User: Which surface does this minibinder cover on its target, a DUF3168 domain-containing protein from Streptomycetaceae?

Target: MRIDPVAVVFAFLSARKDLAGHVTGDLVGREPSETTIYLEHAGGHRVVRDRMDRADITYQVYAEDRSVAAELAYRVREALLEELPGRAVGEALVLDAAEAISPRYFPDTTSREHTYQGEVTVFITDS

Starting binder: SEEARIARRAAERIMAEADRGNSEAIRAILLEFFEEIGEYSDKGLKHFLARLMQYARERRFEELREILRKFYDAVAGDPEGMFEFARRQ

In silico complex, binder last:
């Protein structure tokens, strides 16, 4: 069975009430005023003999208020590093998660919204 | 057997790092073990190892050492002992 690490992280974040309203799988139709958590597979994904998936997942947080974007980015970071490890999500078991890149600020000079981006490595097996 | 040797070596390495309080090293060793033993995709073993990962994350080193000592003894050159031990946990 193929496990999609982005889908696992998406489902996990979408199950959390404080995050669910912000999580999206695509940016089509999004307005700059919408506080958003967007997930992307950053590469480095490996299937080691069908036993474990190792994947680098970026999270991008957009908001009109810089402090809101920062606060939400660190909340996502906390969920992924402290709450996701050990958890069963659908048919996946998340063995561990590690920080690859701490949240970093990226202003969008075109839309003038504030963006924070971080990256975690997740280790997933089927349950 | 090869699996039993791998399991006992992992247990020894983890217990040593538990004595040092090194959570990150323990988790790395557990991930290596997943990669080495994964041809035996036993669900009980997977959940057992995930629980050991959790003990390491929570820095419950005394409990981790106790469980691993018993695991080490249960893996007496027979991979069936390893799987049976894991199911009981």
């Amino acid at each position: 069975m193929r496990i999609d690490p982005v889908a696992v992280v998406f489902a996990f974040l979408s199950a959390r009430k404080d995050l669910a309203g912000h999580v999206t799988g695509d940016l089509v139709g999004r307005e700059p005023s919408e506080t958003t958590i967007y997930l992307e597979h950053a590469g480095g994904h490996r299937v080691v003999r069908d036993r474990m998936d190792r994947a680098d997942i970026t999270y991008q947080v957009y908001a009109e208020d810089r402090s809101v974007a920062a606060e939400l980015a660190y909340r996502v970071r906390e969920a992924l590093l402290e709450e996701l490890p050990g958890r069963a999500v659908g048919e996946a078991l998340v063995l561990d998660a590690a920080e690859a890149i701490s949240p970093r600020y990226f202003p969008d000079t075109t839309s003038r919204e504030h963006t924070y981006q971080g990256e975690v490595t997740v280790f997933i097996t089927d349950s | 057997s090869e699996e039993a040797r791998i399991a006992r070596r992992a247990a020894e390495r983890i217990m040593a790092e538990a004595d040092r309080g090194n959570s990150e090293a323990i988790r790395a060793i557990l991930l290596e073990f997943f990669e080495e033993i994964g041809e035996y995709s036993d669900k009980g073993l997977k959940h057992f190892l995930a629980r050991l990962m959790q003990y390491a994350r929570e820095r419950r080193f005394e409990e981790l050492r106790e469980i691993l000592r018993k695991f080490y003894d249960a893996v007496a050159g027979d991979p069936e002992g390893m799987f049976e031990f894991a199911r009981r946990q």

Expert: It covers a patch of strands and adjoining loops, where the target's hydrophobic Met52, Leu95 and Phe123 lie among charged residues. From the binder's second helix, Leu31 and Phe34 rest on Leu95, and Arg27 forms a salt bridge with Asp96. From its third helix, Arg57 also pairs with Asp96, and Lys46 with Asp126. All structures and outcomes here are computed predictions, untested by experiment.

User: What happens with the binder mutations Ile37 to Lys, Lys43 to Glu and Arg57 to Leu?

Expert: This mutant is inferior by the score, so the starting design remains the incumbent. Leu57 touches the target's Glu82 and Pro85 but cannot reproduce arginine's salt bridge to Asp96 or hydrogen bond to the Leu95 backbone. Position 37 has little contact to lose, and position 43 still meets target Ser127. Losing Arg57 is the likeliest cause, though it is not isolated.

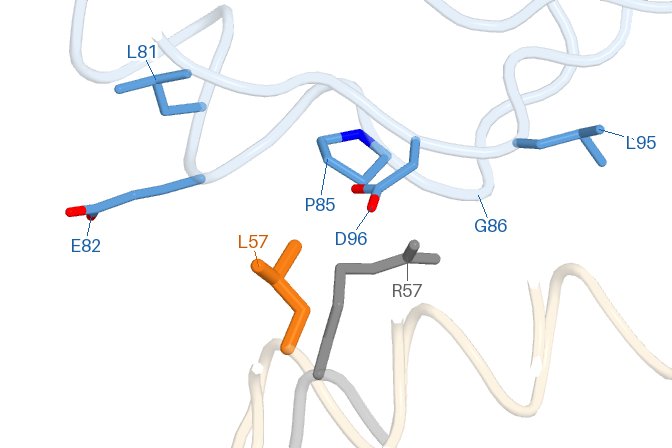
Binder Arg57 to Leu, with the old side chain gray, the new one orange and target residues, including Glu82, Pro85 and Asp96, blue. Only one of the repeated predictions is pictured each time, with dashes for its possible hydrogen bonds; the text goes by what most predictions agree on, which may be fewer bonds.

User: And Met53 to Ile?

Expert: It is predicted to be beneficial and becomes the incumbent. In the third helix, methionine lies against target Asp96, whereas isoleucine also reaches Leu95. A compact, branched side chain may seat the helices better: binder Arg27 gains a hydrogen bond to the target's Ala97 backbone, and binder His47 and Gln54 pick up Leu93 and Pro85, although Arg57 gives up its bond to Leu95.

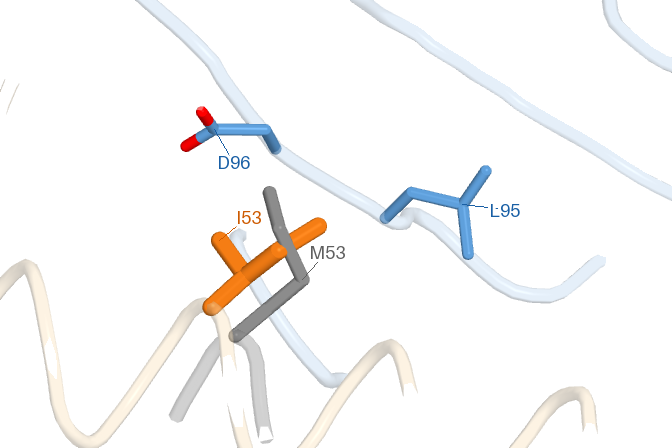
Binder Met53 to Ile beside target Leu95 and Asp96.

User: What about Glu36 to Arg, Ile53 to Leu and Arg57 to Ile?

Expert: The mutant is far inferior by the score, with no reliable placement on the target. Binder Glu36 has no lasting contact, but Ile53 covers target Leu95, and Arg57 bonds to Asp96 and the backbone of Leu81 and Ala97. Removing that arginine plausibly matters, though the blame cannot be divided.

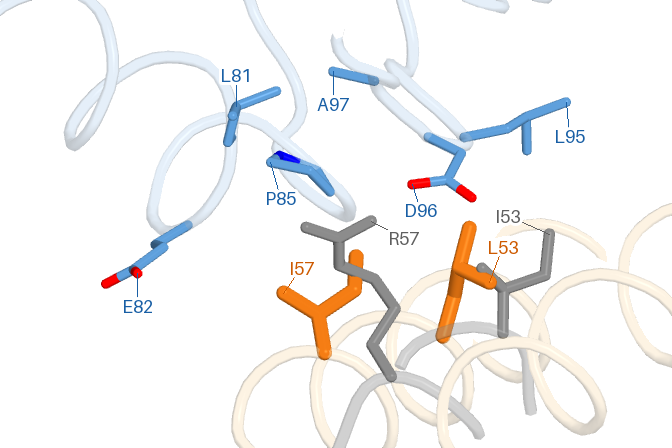
Binder Arg57 to Ile and Ile53 to Leu near target Leu81, Pro85, Leu95, Asp96 and Ala97.

User: How does Arg27 to Asn fare?

Expert: It is predicted to bind much more weakly. Arginine reaches from the second helix to pair with target Asp96 and hydrogen-bond to the Ala97 backbone. Asparagine only grazes Asp96, suggesting that this site needs length, positive charge or both.

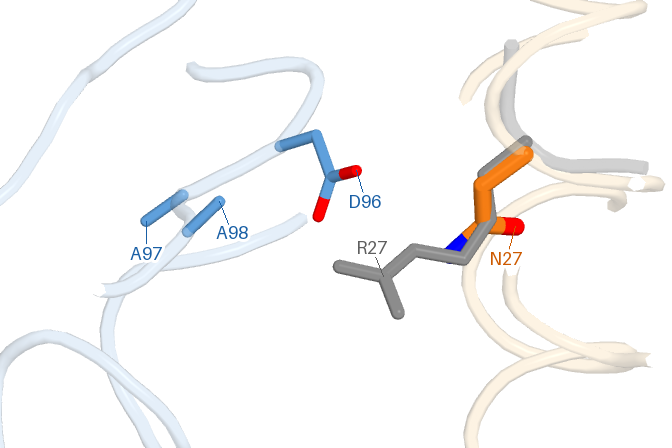
Binder Arg27 to Asn with target Asp96, Ala97 and Ala98.

User: Suppose we combine Glu35 to Tyr, Lys46 to Val and Ile53 to His?

Expert: Together they are predicted to be strongly deleterious. Tyr35 finds target Val47, but Val46 merely leans on Thr125, forfeiting lysine's salt bridge and hydrogen bond with Asp126. His53 hydrogen-bonds to target Asp96 while leaving Leu95, as does binder Leu31. Either the lost charge pairing or the lost hydrophobic cover could be responsible.

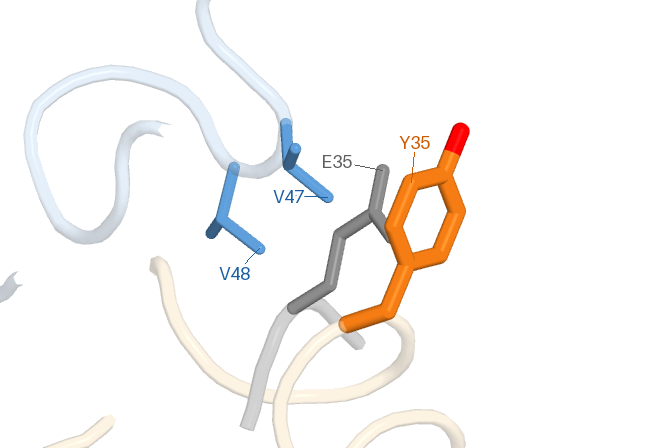
Binder Glu35 to Tyr beside target Val47 and Val48.

User: What does Glu39 to His do?

Expert: It is predicted to be neutral, and the incumbent stays. The glutamate, in a binder loop, rests against target Arg51, while histidine makes no persistent contact. That interaction appears dispensable.

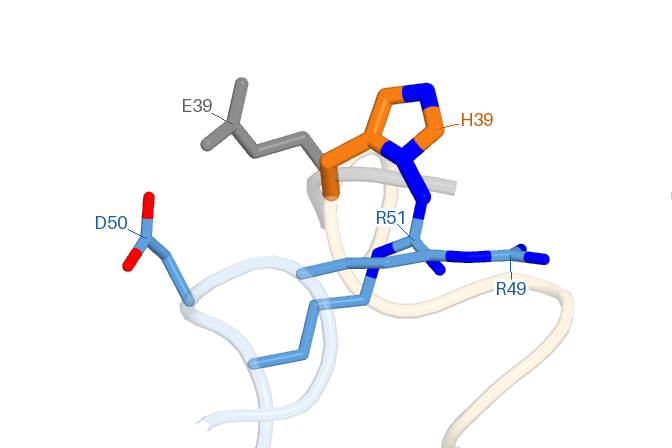
Binder Glu39 to His near target Arg49, Asp50 and Arg51.

User: And Glu35 to Asp, Lys46 to Tyr and Ile53 to Phe?

Expert: By the score this mutant is far inferior, and its position on the target is uncertain. Tyrosine removes the charge that pairs with target Asp126, and phenylalanine adds bulk over Leu95. Either could hurt, but there are no trustworthy new contacts to judge from.

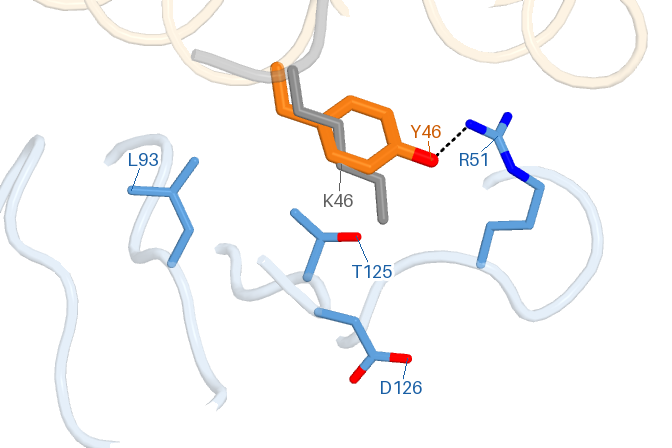
Binder Lys46 to Tyr with target Arg51, Leu93, Thr125 and Asp126.

User: What comes of Gln54 to Arg?

Expert: The score is essentially unchanged, so glutamine stays. This third-helix residue lies against the target's Pro85 and Gly86, whereas arginine hydrogen-bonds to the backbone of Glu82 and Pro85. It looks like an even exchange of packing for polar contacts.

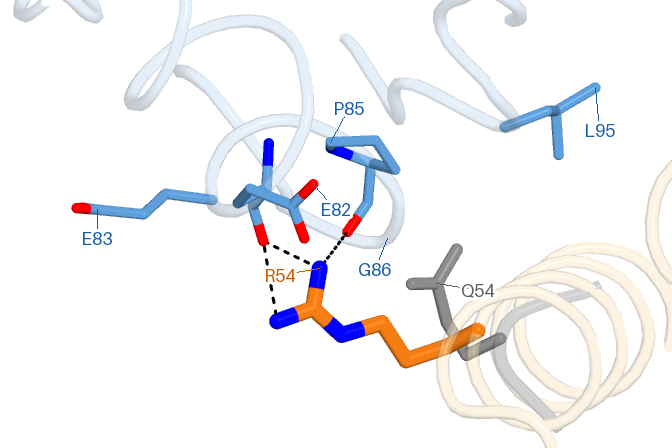
Binder Gln54 to Arg near target Glu82, Pro85 and Gly86.

User: How about Ile53 to Phe alone?

Expert: That mutant is predicted to bind more weakly. The ring still contacts target Leu95 and Asp96, but binder Leu31 trades Leu95 for Met52, and binder Gln54 leaves Pro85 and Gly86. The larger side chain seems to disturb the surrounding fit.

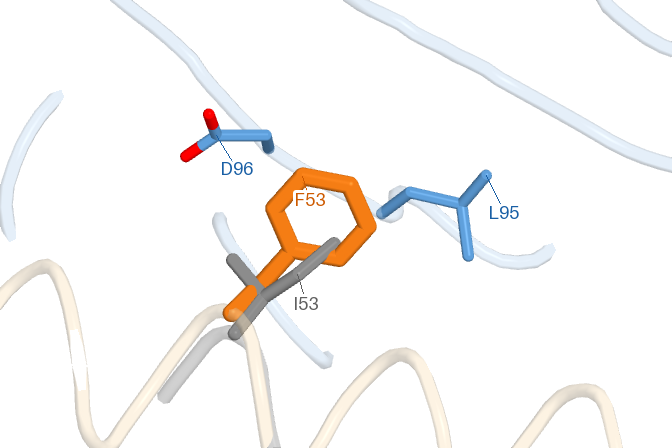
Binder Ile53 to Phe beside target Leu95 and Asp96.

User: What of Arg27 to Gln, Glu36 to Met and Gln54 to Asn?

Expert: The combination is predicted to be strongly deleterious, and no dependable complex emerges. Glutamine cannot form Arg27's salt bridge with target Asp96. That echoes the asparagine result at position 27, although the other mutations may contribute.

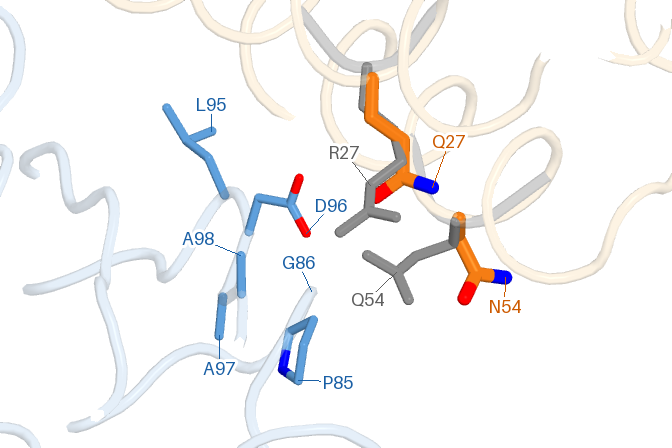
Binder Gln54 to Asn and Arg27 to Gln, overlaid on the incumbent's pose, near target Pro85, Gly86, Asp96 and Ala97.

User: And Glu35 to Asp by itself?

Expert: It is predicted to be neutral and is not kept. In the incumbent, this second-helix glutamate only brushes target Arg49 and Arg51. Aspartate contacts Val48, forms a salt bridge with Arg49 and bonds to Arg51 through its own backbone. The contacts do not explain why no benefit follows.

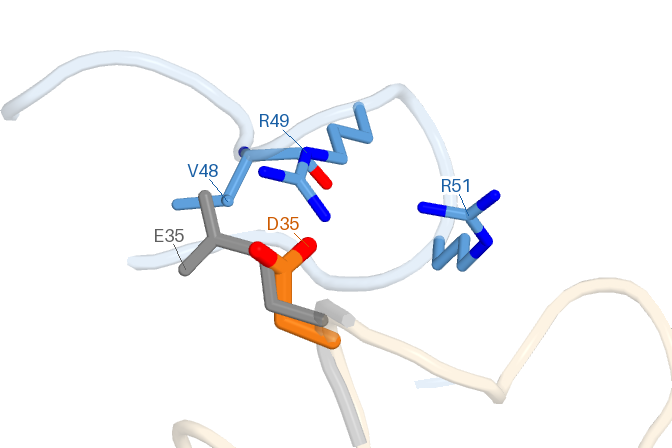
Binder Glu35 to Asp with target Val48, Arg49 and Arg51.

User: What happens with Phe34 to His?

Expert: The mutant is predicted to bind more tightly and becomes the incumbent. From the second helix, histidine keeps phenylalanine's packing against target Met52, Leu95 and Thr125, and adds hydrogen bonds to Thr125 and the Arg51 backbone. A ring with polar nitrogens probably suits this boundary between hydrophobic and polar surface.

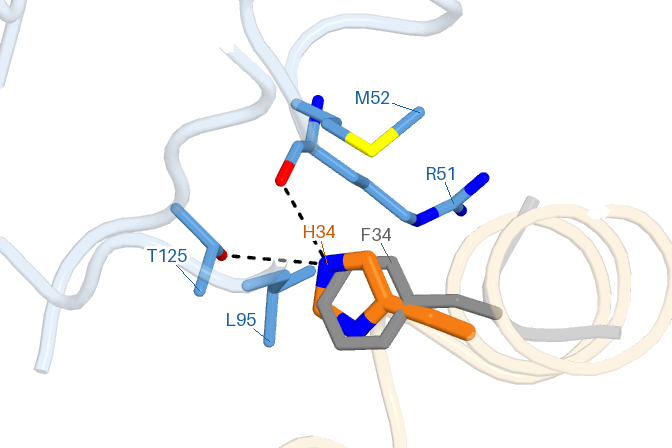
Binder Phe34 to His among target Arg51, Met52, Leu95 and Thr125.

User: How do Ser1 to Asp, Glu35 to Leu and Lys46 to Arg fare together?

Expert: This mutant is superior by the score, and all three mutations join the incumbent. Position 1 stays clear of the target. Leu35 loses a backbone hydrogen bond to target Arg51 but lays a hydrophobic side chain across Val48, Arg49 and Met52. Arg46 gives up lysine's salt bridge with target Asp126, yet extends its hydrogen bonding from the Asp126 backbone to that of Ser127, despite the like charge of Arg51 nearby. Binder Glu32 also gains a salt bridge to Arg49, and Gly38 a backbone bond to Arg51. No single mutation can be credited.

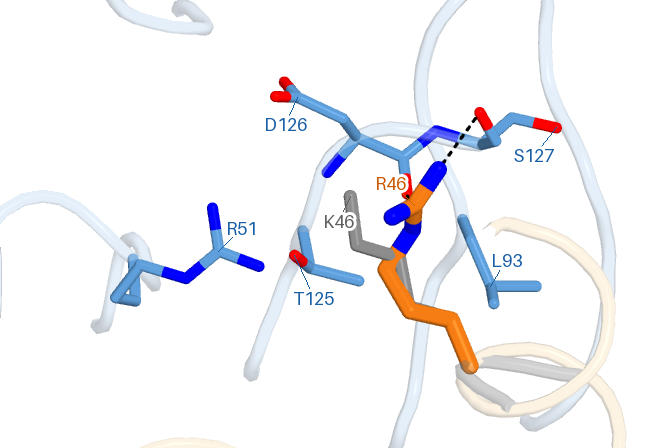
Binder Lys46 to Arg near target Arg51, Thr125, Asp126 and Ser127.

User: What about Gly38 to Ala?

Expert: It is about level by the score, so glycine stays. Alanine in this loop rests on target Arg51 instead of hydrogen-bonding to it, and binder Glu32 loses its salt bridge to Arg49. Neither polar contact seems essential.

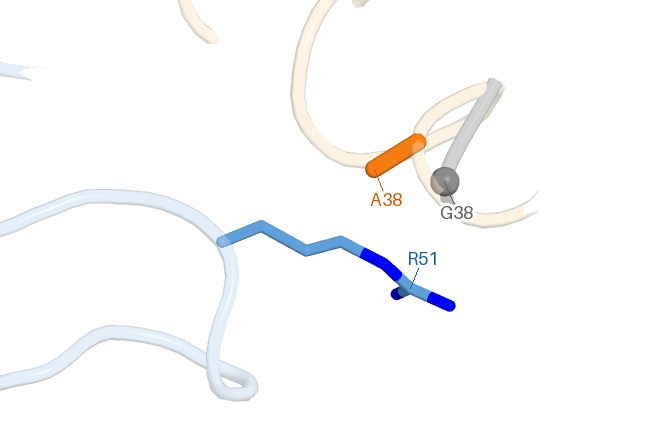
Binder Gly38 to Ala beside target Arg51.

User: And Gln54 to Pro?

Expert: Much weaker binding is predicted. Proline scarcely reaches target Pro85, where glutamine rests, and binder His34 loses its hold on Met52 and the Arg51 backbone. Since arginine is tolerated here, the likely problem is that proline, lacking a backbone amide hydrogen, distorts the third helix.

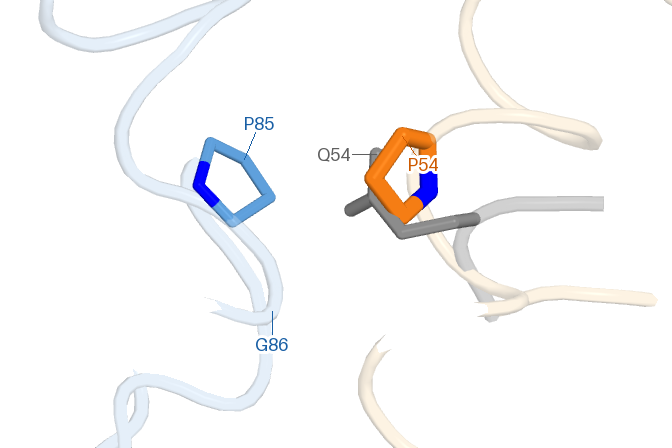
Binder Gln54 to Pro beside target Pro85 and Gly86.

User: What does Ala50 to Asp do?

Expert: It is predicted to be strongly deleterious, leaving no credible bound arrangement. The alanine, in the third helix, sits against target Leu93. Aspartate would presumably force a larger, charged group against hydrophobic surface, where shedding its water is costly.

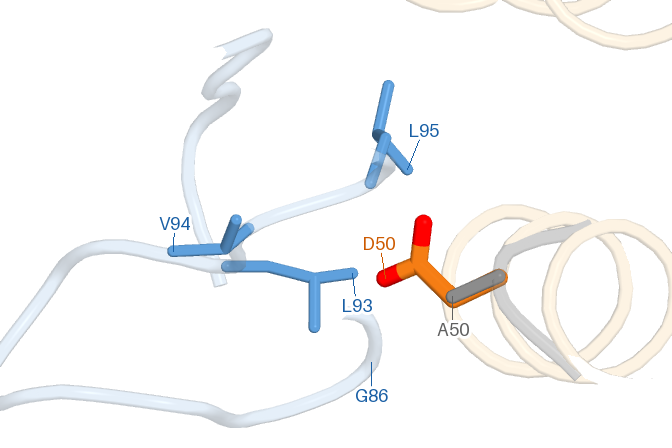
Binder Ala50 to Asp, overlaid on the incumbent's pose, near target Gly86, Leu93, Val94 and Leu95.

User: How does Glu32 to Phe compare?

Expert: It is far inferior by the score, and the binder cannot be placed with confidence. This second-helix glutamate pairs with target Arg49, but that bridge also disappears in the neutral Gly38 mutant. Its loss alone therefore does not explain the result.

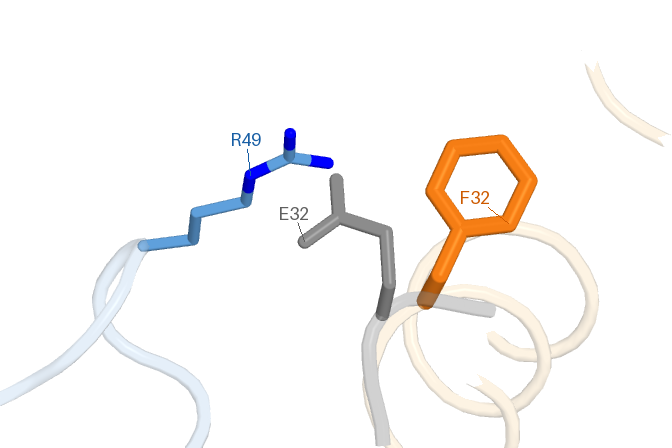
Binder Glu32 to Phe near target Arg49.

User: What about Leu35 to Val, Ser41 to Trp and Arg46 to His?

Expert: The mutant is predicted to bind more weakly. Val35 keeps target Val48 and Met52 but misses Arg49, while Trp41, like serine in that loop, only skims Arg51. His46 hydrogen-bonds to target Arg51 and the Asp126 backbone but no longer to Ser127, to which binder His47 also loses its bond. Shorter reach at positions 35 and 46 may be responsible, though neither is isolated.

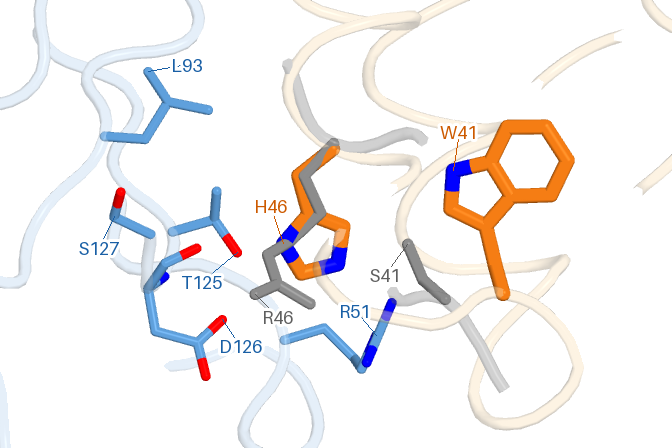
Binder Arg46 to His and Ser41 to Trp near target Arg51, Thr125, Asp126 and Ser127.

User: Which design is best overall?

Expert: The incumbent carrying Ser1 to Asp, Phe34 to His, Glu35 to Leu, Lys46 to Arg and Met53 to Ile. It is far superior to the start by the score, and its interface is predicted with confidence.

Final binder: DEEARIARRAAERIMAEADRGNSEAIRAILLEFHLEIGEYSDKGLRHFLARLIQYARERRFEELREILRKFYDAVAGDPEGMFEFARRQ

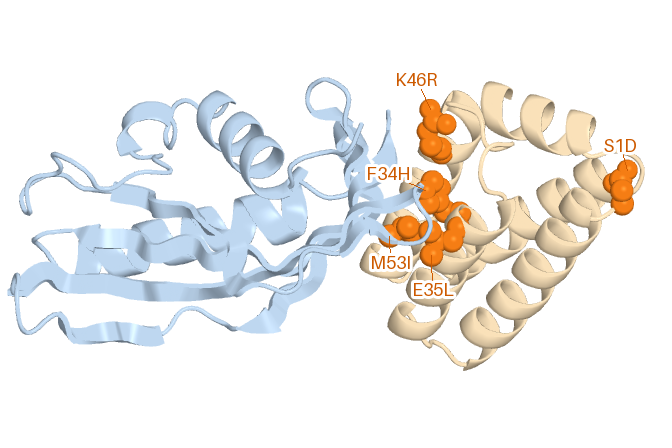
The final complex, with the target pale blue, the binder pale orange and side chains that differ from the start as orange spheres.

User: So what does this target want from a binder?

Expert: The predictions favor closely fitting hydrophobic side chains at the center: binder Leu31 on target Leu95 and Phe123, Ile53 on Leu95, and a small Ala50 on Leu93. Alongside, they favor arginines at binder positions 27 and 57, which pair with target Asp96 and bond to nearby backbone, and a histidine at 34 that both packs and hydrogen-bonds. Leucine at 35, over target Val48 and Met52, and arginine at 46, reaching Asp126 and Ser127, are supported only as part of a combination.

Binder positions 38, 39 and 54 tolerate some change, and extra contacts do not always help. The predictions argue against shortening Arg27, or placing phenylalanine at 32 or 53, aspartate at 50 or proline at 54. Less directly, they also disfavor hydrophobic replacements for Arg57 and removing the positive charge at 46.